Interviewer: The target is a DUF4325 domain-containing protein from Bacteroidota: MDKIIVKVKDFTEYPDARYIEHDSSSGEEFYYNYVKPNFERAINENKQLVVDLDDTAGYASSFLDEAFGNLVYDFSFDIIKLRLQIISNQEPDWIKLILDDIIYIWKEKKEKGLPRKEI

The starting nanobody is: QVQLVESGGGLVQAGGSLRLSCAASGSTFSDYSMGWYRQAPGKQRDFLAVIIPSGSTGYADSVKGRFTISRDNAKNTAYLQMNSLKVEDTAVYYCAADRLGSPDSEYWGQGTQVTVSS

The two are predicted to dock like this:
């Protein structure tokens, strides 16, 4: 299966939650400008989206939460499981955090009828 | 609601070590990701380290190998062990807590001063 590759380091070397409030290198910006449009493209072109986390200064959990959890509100859980791949060779625990924790927490949130953001 | 209080800051000579604590009060500490940040005067706040509920950790390159984050869920406390301190590590150090799936549940401590003298 062909792949679309997005590298977090090409967006920011410093993916942390603090920069959501001070610049555009936030998880929210990464989702809407990189993850979402490329995931839509991957679906339309019958490809996988591969997001590569290697070679950054580390990850705030809030960055990862926002960057990937939003997928659950815009796409079905089954298509996310089929078409999303995470590479994190330097710190493999980010893969587990995204795929085993974040995606499931947001799935549960959506199933409860909760809004994506609190108003 | 979660309240966070940092402690353990102070004056230390270059090459020395210091251990910071972040005591949390409020509900389920074990569900929170805990992070450490610092801010020197006139600079932006920098990410240093994070520990997620599963116990996995991540570090900024500038501190990797020198700093270690840990947590003790029984004591509702996160720690930052800082070794081989340098003058450029001088800053106010903050802990933060964030709950996955709850974007408006980020909490911050008031900070503790760390000063590294040459």
């Amino acid at each position: 299966m062909d792949k679309i590759i997005v590298k977090v380091k090409d967006f920011t070397e410093y993916p942390d939650a603090r920069y959501i409030e001070h610049d555009s290198s936030s998880g929210e910006e990464f989702y809407y400008n990189y993850v979402k449009p490329n995931f839509e493209r991957a679906i339309n072109e019958n490809k996988q989206l591969v997001v590569d986390l290697d070679d950054t200064a580390g990850y705030a959990s809030s960055f990862l939460d926002e960057a990937f959890g939003n997928l659950v509100y815009d796409f079905s859980f089954d298509i996310i499981k089929l078409r999303l791949q995470i590479i994190s060779n330097q710190e493999p625990d980010w893969i587990k955090l995204i795929l085993d924790d974040i995606i499931y927490i947001w799935k549960e949130k959506k199933e409860k009828g909760l809004p994506r953001k609190e108003i | 609601q979660v309240q966070l209080v940092e402690s353990g800051g102070g004056l230390v000579q270059a090459g020395g070590s210091l251990r910071l604590s972040c005591a949390a009060s409020g509900s389920t500490f074990s569900d929170y990701s805990m992070g450490w940040y610092r801010q020197a005067p006139g600079k932006q706040r920098d990410f240093l380290a994070v520990i997620i509920p599963s116990g996995s950790t991540g570090y900024a390159d500038s501190v990797k190998g020198r700093f270690t984050i840990s947590r003790d869920n029984a004591k509702n406390t996160a720690y930052l062990q800082m070794n081989s301190l340098k003058v450029e590590d001088t800053a106010v150090y903050y802990c933060a807590a964030d709950r996955l799936g709850s974007p408006d549940s980020e909490y911050w401590g008031q900070g503790t001063q760390v000063t590294v003298s040459s």

All structures and changes in binding here come from prediction, not measurement.

With residues numbered sequentially along each chain, the first candidate is G101V, in the binder's CDR3. How does it fare?

Designer: It is far inferior by the score. The glycine's backbone hydrogen-bonds to target D65 and K109, whereas the valine variant cannot be placed on the target with confidence. A branched side chain may crowd a spot where the backbone must come close. The starting design remains the parent.

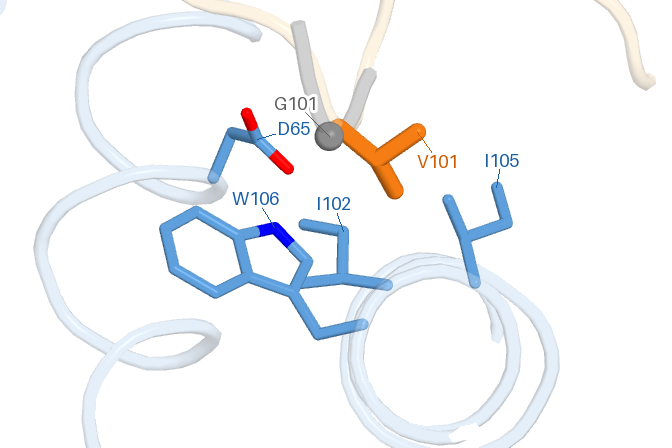
G101V laid onto the parent's pose, with the old residue in gray, the new in orange, and target D65, I102, I105 and W106 in blue. Here and below, any dashes link polar atoms that lie close in one sampled model; the text follows the consensus of the predictions, so the two can differ.

Interviewer: What about D104S, further along CDR3?

Designer: That is a predicted gain, and it becomes the parent. The aspartate rests against target E118, putting two negative charges close together, while serine makes no lasting contact. Relief of that repulsion may help in this setting.

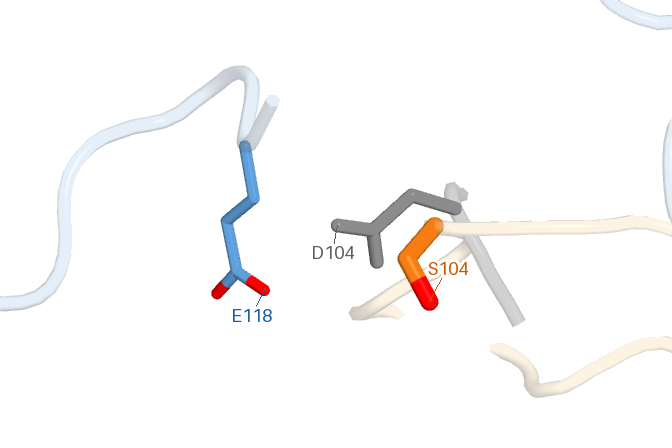
Binder substitution D104S with target E118.

Interviewer: And S102M, in the same loop?

Designer: It is expected to reduce affinity, so serine stays. The serine has no stable partner, and methionine only grazes target E118. Binder P103 also gains packing on target Y19, so the contacts do not explain the loss.

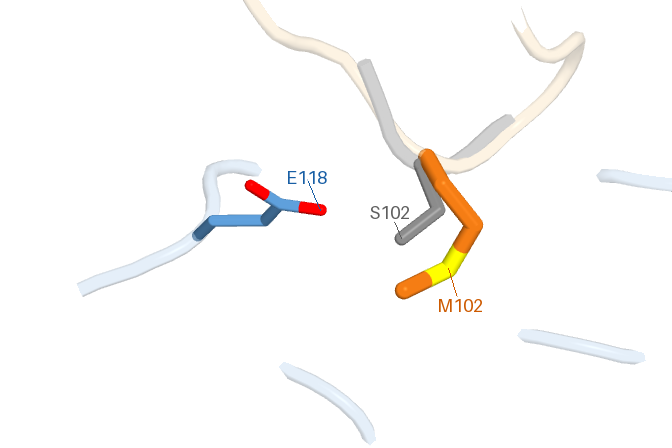
Binder substitution S102M with target E118.

Interviewer: What does E106G do, near the end of CDR3?

Designer: It brings a large predicted loss. The glutamate only brushes target S62, yet with glycine no reliable complex emerges. So light a contact hardly accounts for that; perhaps glycine makes the loop too flexible.

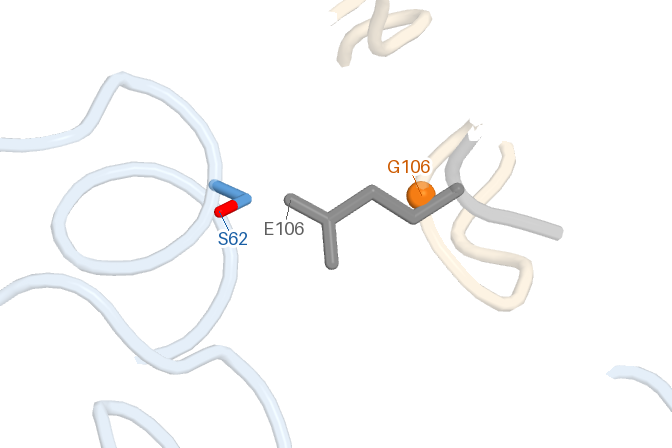
Binder substitution E106G with target S62.

Interviewer: Back at binder position 101, how does G101A compare?

Designer: It is superior by the score and is carried forward. Alanine keeps the backbone hydrogen bonds to target D65 and K109 and adds packing against target I105 and W106. Next door, binder L100 trades contact with target S61 for I102. I infer that this hydrophobic spot has room for a methyl group but not for valine's branches.

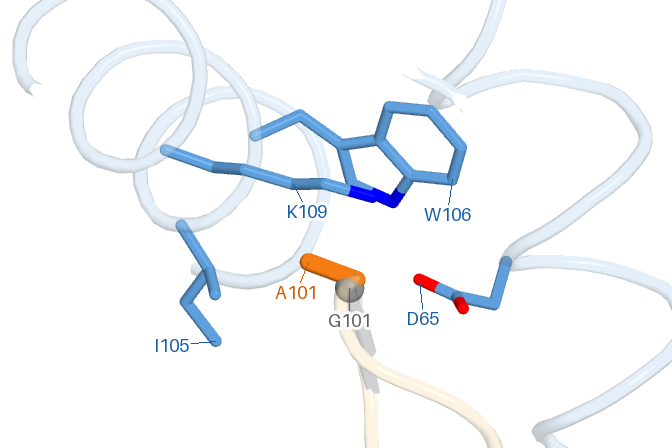
G101A with target D65, I105, W106 and K109.

Interviewer: In CDR2, what comes of S54R?

Designer: Affinity is expected to fall sharply. Serine hydrogen-bonds to target D101; arginine lies against the same residue and forms a salt bridge, while binder K64 loses its packing on target E91. The charge pairing looks attractive, but the site may suit a small, neutral hydrogen-bond donor better than a long side chain.

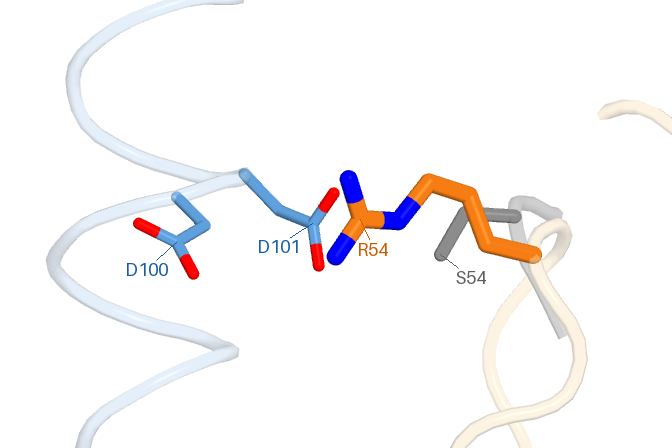
S54R with target D100 and D101.

Interviewer: How about T57R in CDR2 together with L100N in CDR3?

Designer: The pair is far inferior by the score, with no dependable binding arrangement. In the parent, T57 only skims target E91 and D93, while L100 sits against target D65, I102 and I105. Polar asparagine plausibly suits those isoleucines poorly, though the arginine could also be responsible.

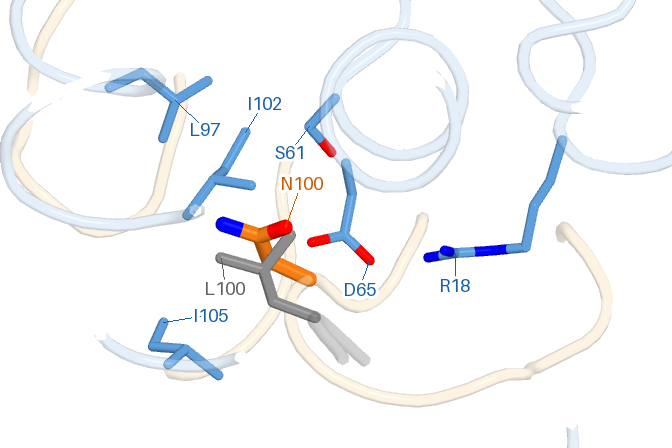
L100N with target R18, S61, D65, L97, I102 and I105.

Interviewer: And S56T in CDR2 with S104D, which restores the starting residue in CDR3?

Designer: Together they are expected to enhance affinity, and this candidate becomes the parent. S56 has only a glancing contact with target D101. Threonine hydrogen-bonds to it and packs against target K96 and L97, as suits a side chain with both a hydroxyl and a methyl group. Binder L100 also regains contact with target S61.

Position 104 makes no stable contact either way, so the earlier closeness to target E118 does not return, and aspartate need not always be a liability here. The contacts point to threonine, but neither substitution is isolated.

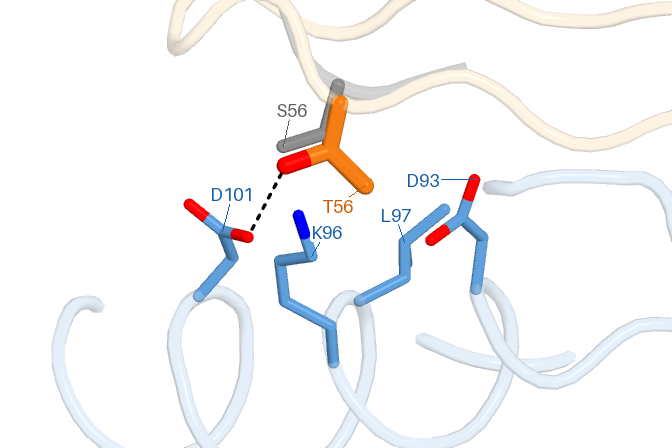
S56T with target D93, K96, L97 and D101.

Interviewer: What happens with S54D in CDR2?

Designer: It is a predicted loss. The hydrogen bond to target D101 gives way to two neighboring negative charges, and binder T56 loses its packing on target K96. Repulsion is a likely cause, but since arginine also fares poorly, the small hydroxyl seems to matter beyond charge alone.

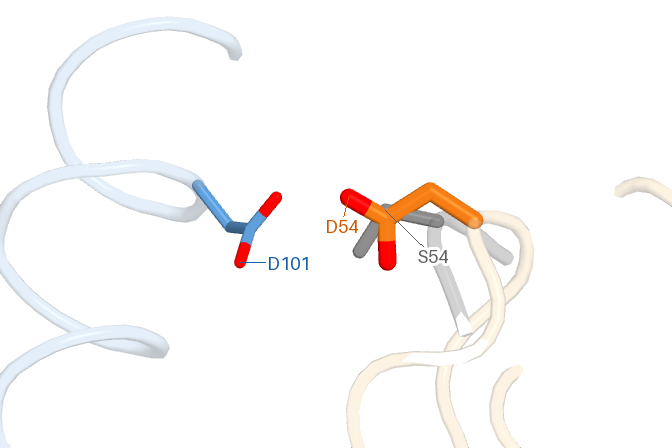
Binder substitution S54D with target D101.

Interviewer: What about S54H in CDR2 combined with L100R in CDR3?

Designer: That is expected to reduce affinity greatly, and the binder's placement becomes uncertain. It replaces both the serine that bonds to target D101 and the leucine lying against target S61, D65 and I105. Histidine may be too bulky, or arginine's charge may sit badly beside isoleucine; the pair cannot tell us which.

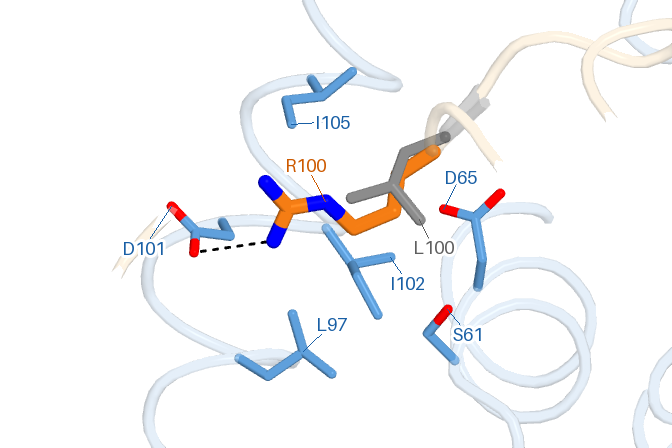
L100R with target S61, D65, L97, D101, I102 and I105.

Interviewer: And Y59K, in the binder's CDR2?

Designer: It is about level by the score, and the parent stays. Both residues make a backbone hydrogen bond to target E91, which probably explains why the side chain can change. Binder K64 loses its packing on E91 with no clear net cost.

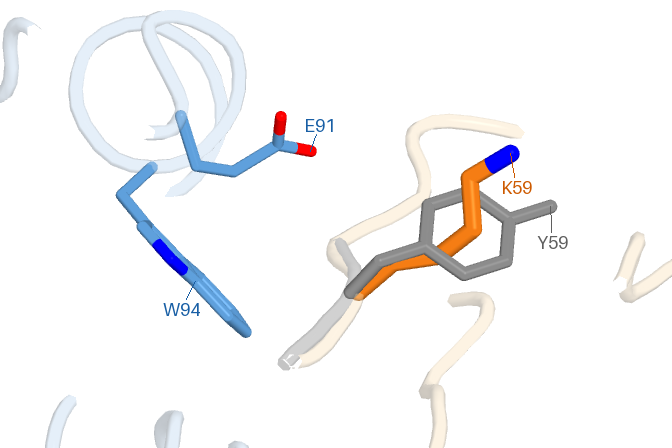
Binder substitution Y59K with target E91 and W94.

Interviewer: How do S33N in CDR1 and E106L in CDR3 fare together?

Designer: They give a predicted loss. Asparagine packs against target S61, which serine only brushes, and leucine gives up the glutamate's faint contacts with target D16 and S62. Binder D98 gains hydrogen bonds to target S61 and the S62 backbone but stops packing on S62. Binder L100 and P103 lose their packing on target S61 and R18, respectively. The new bonds may not repay the lost packing, and either substitution could be the cause.

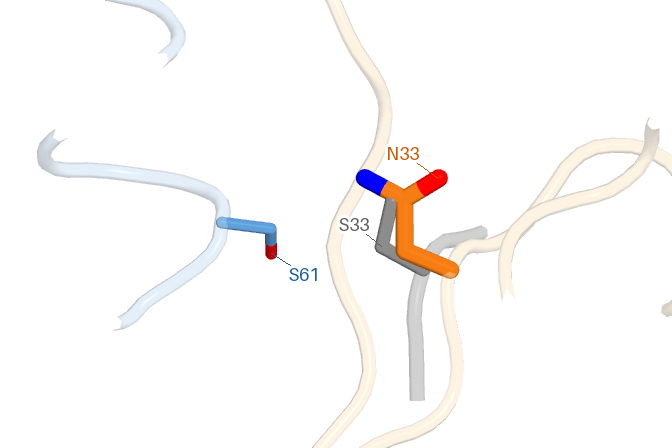
Binder substitution S33N with target S61.

Interviewer: What does S33T do alone?

Designer: By the score, it is inferior. Threonine also makes fuller contact with target S61, but binder L100 loses that contact, and binder T56 no longer rests on target K96. Both larger residues at position 33 may be competing with L100 for the same space.

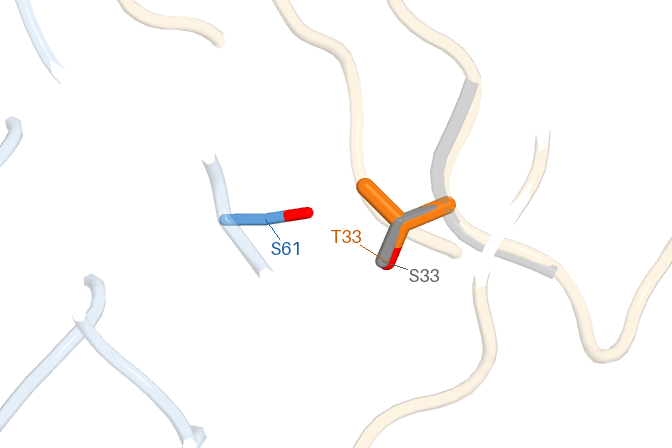
Binder substitution S33T with target S61.

Interviewer: Within CDR3, what about R99W with P103E?

Designer: They are expected to reduce affinity. R99 lightly touches target R18 and D65, and tryptophan merely skims R18. Proline's packing on R18 is replaced by a glutamate that lies against target K117 and hydrogen-bonds to the backbone of target E118. Binder A101 loses its packing on target I105, as does binder K64 on target E91. Removing the rigid proline may shift the loop, though tryptophan could contribute too.

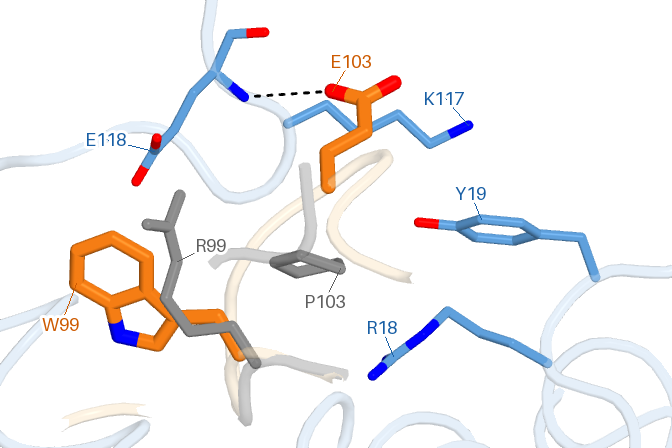
P103E and R99W with target R18, Y19, K117 and E118.

Interviewer: How does T56L in CDR2 do alongside A101I in CDR3?

Designer: The predicted loss is large, and no convincing complex forms. Leucine lacks the hydroxyl that threonine offers target D101. Isoleucine puts a branched side chain where alanine fits against target I105 and W106. Crowding would agree with G101V, but the two effects cannot be separated.

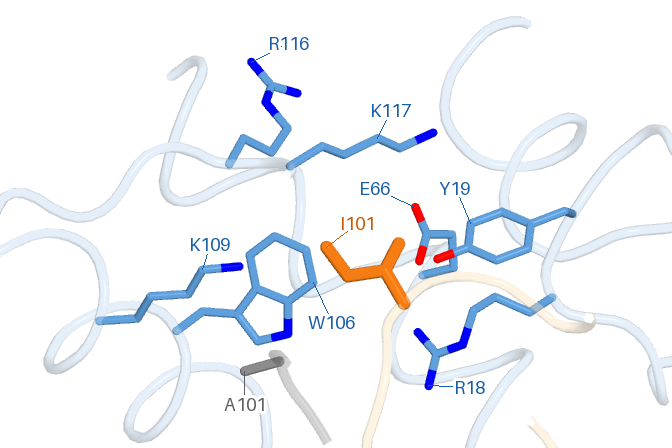
A101I laid onto the parent's pose, with target residues including R18, Y19, W106 and K109.

Interviewer: And R99P with L100F, both in CDR3?

Designer: That candidate is far inferior by the score, with no trustworthy placement on the target. R99 has only marginal contacts with target R18 and D65, but proline could distort the loop's backbone. Phenylalanine is hydrophobic, yet its ring may not fit where leucine meets target S61, D65 and I105. Either could account for the result.

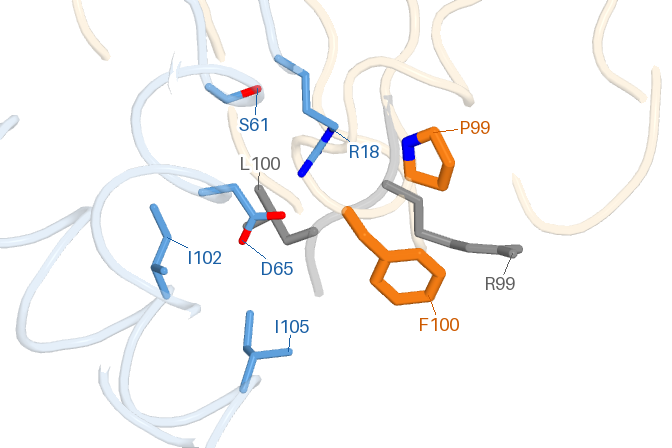
L100F and R99P laid onto the parent's pose, with target R18, S61, D65, I102 and I105.

Interviewer: Which design is best overall?

Designer: The one carrying S56T and G101A, with position 104 back at aspartate. It is far superior to the start by the score, and its interface is predicted with confidence. Its sequence is: QVQLVESGGGLVQAGGSLRLSCAASGSTFSDYSMGWYRQAPGKQRDFLAVIIPSGTTGYADSVKGRFTISRDNAKNTAYLQMNSLKVEDTAVYYCAADRLASPDSEYWGQGTQVTVSS

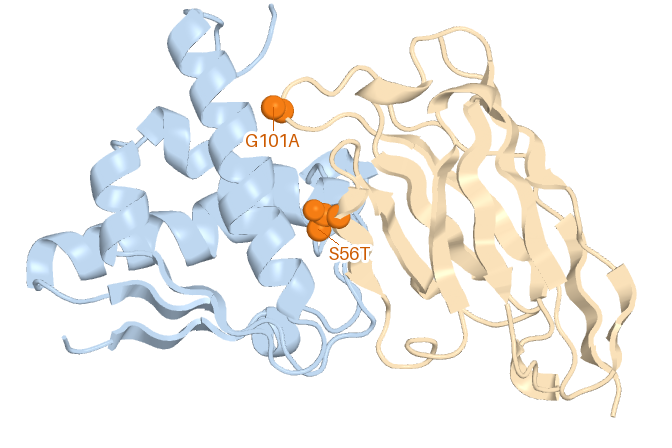
The whole final complex, with the target in pale blue, the binder in pale orange and the side chains changed by S56T and G101A as orange spheres.

Interviewer: What does this target want from a binder?

Designer: The predictions favor closely fitting side chains against its helices. In CDR3, that means leucine at 100 against target S61, D65 and I105, and alanine at 101, which reaches target I105 and W106 while its backbone bonds to D65 and K109. Binder D98 forms a salt bridge with target R18, and binder P103 packs against the same residue.

In CDR2, they favor small hydroxyl residues, S54 and T56, bonding to target D101, with hydrophobic binder V50 and I52 covering target W94 and L97. The framework contributes too, though no candidate varies it: F47 lies on target G58 through A60 and W94, Q44 meets target Y14, and K64 pairs with target E91. Binder position 59 bonds through its backbone and accepts tyrosine or lysine.

On the binder, the predictions argue against branched residues at 101, either charge at 54, larger residues at 33, methionine at 102 and glycine at 106. Replacing L100 also looks risky, although that evidence comes only from paired substitutions.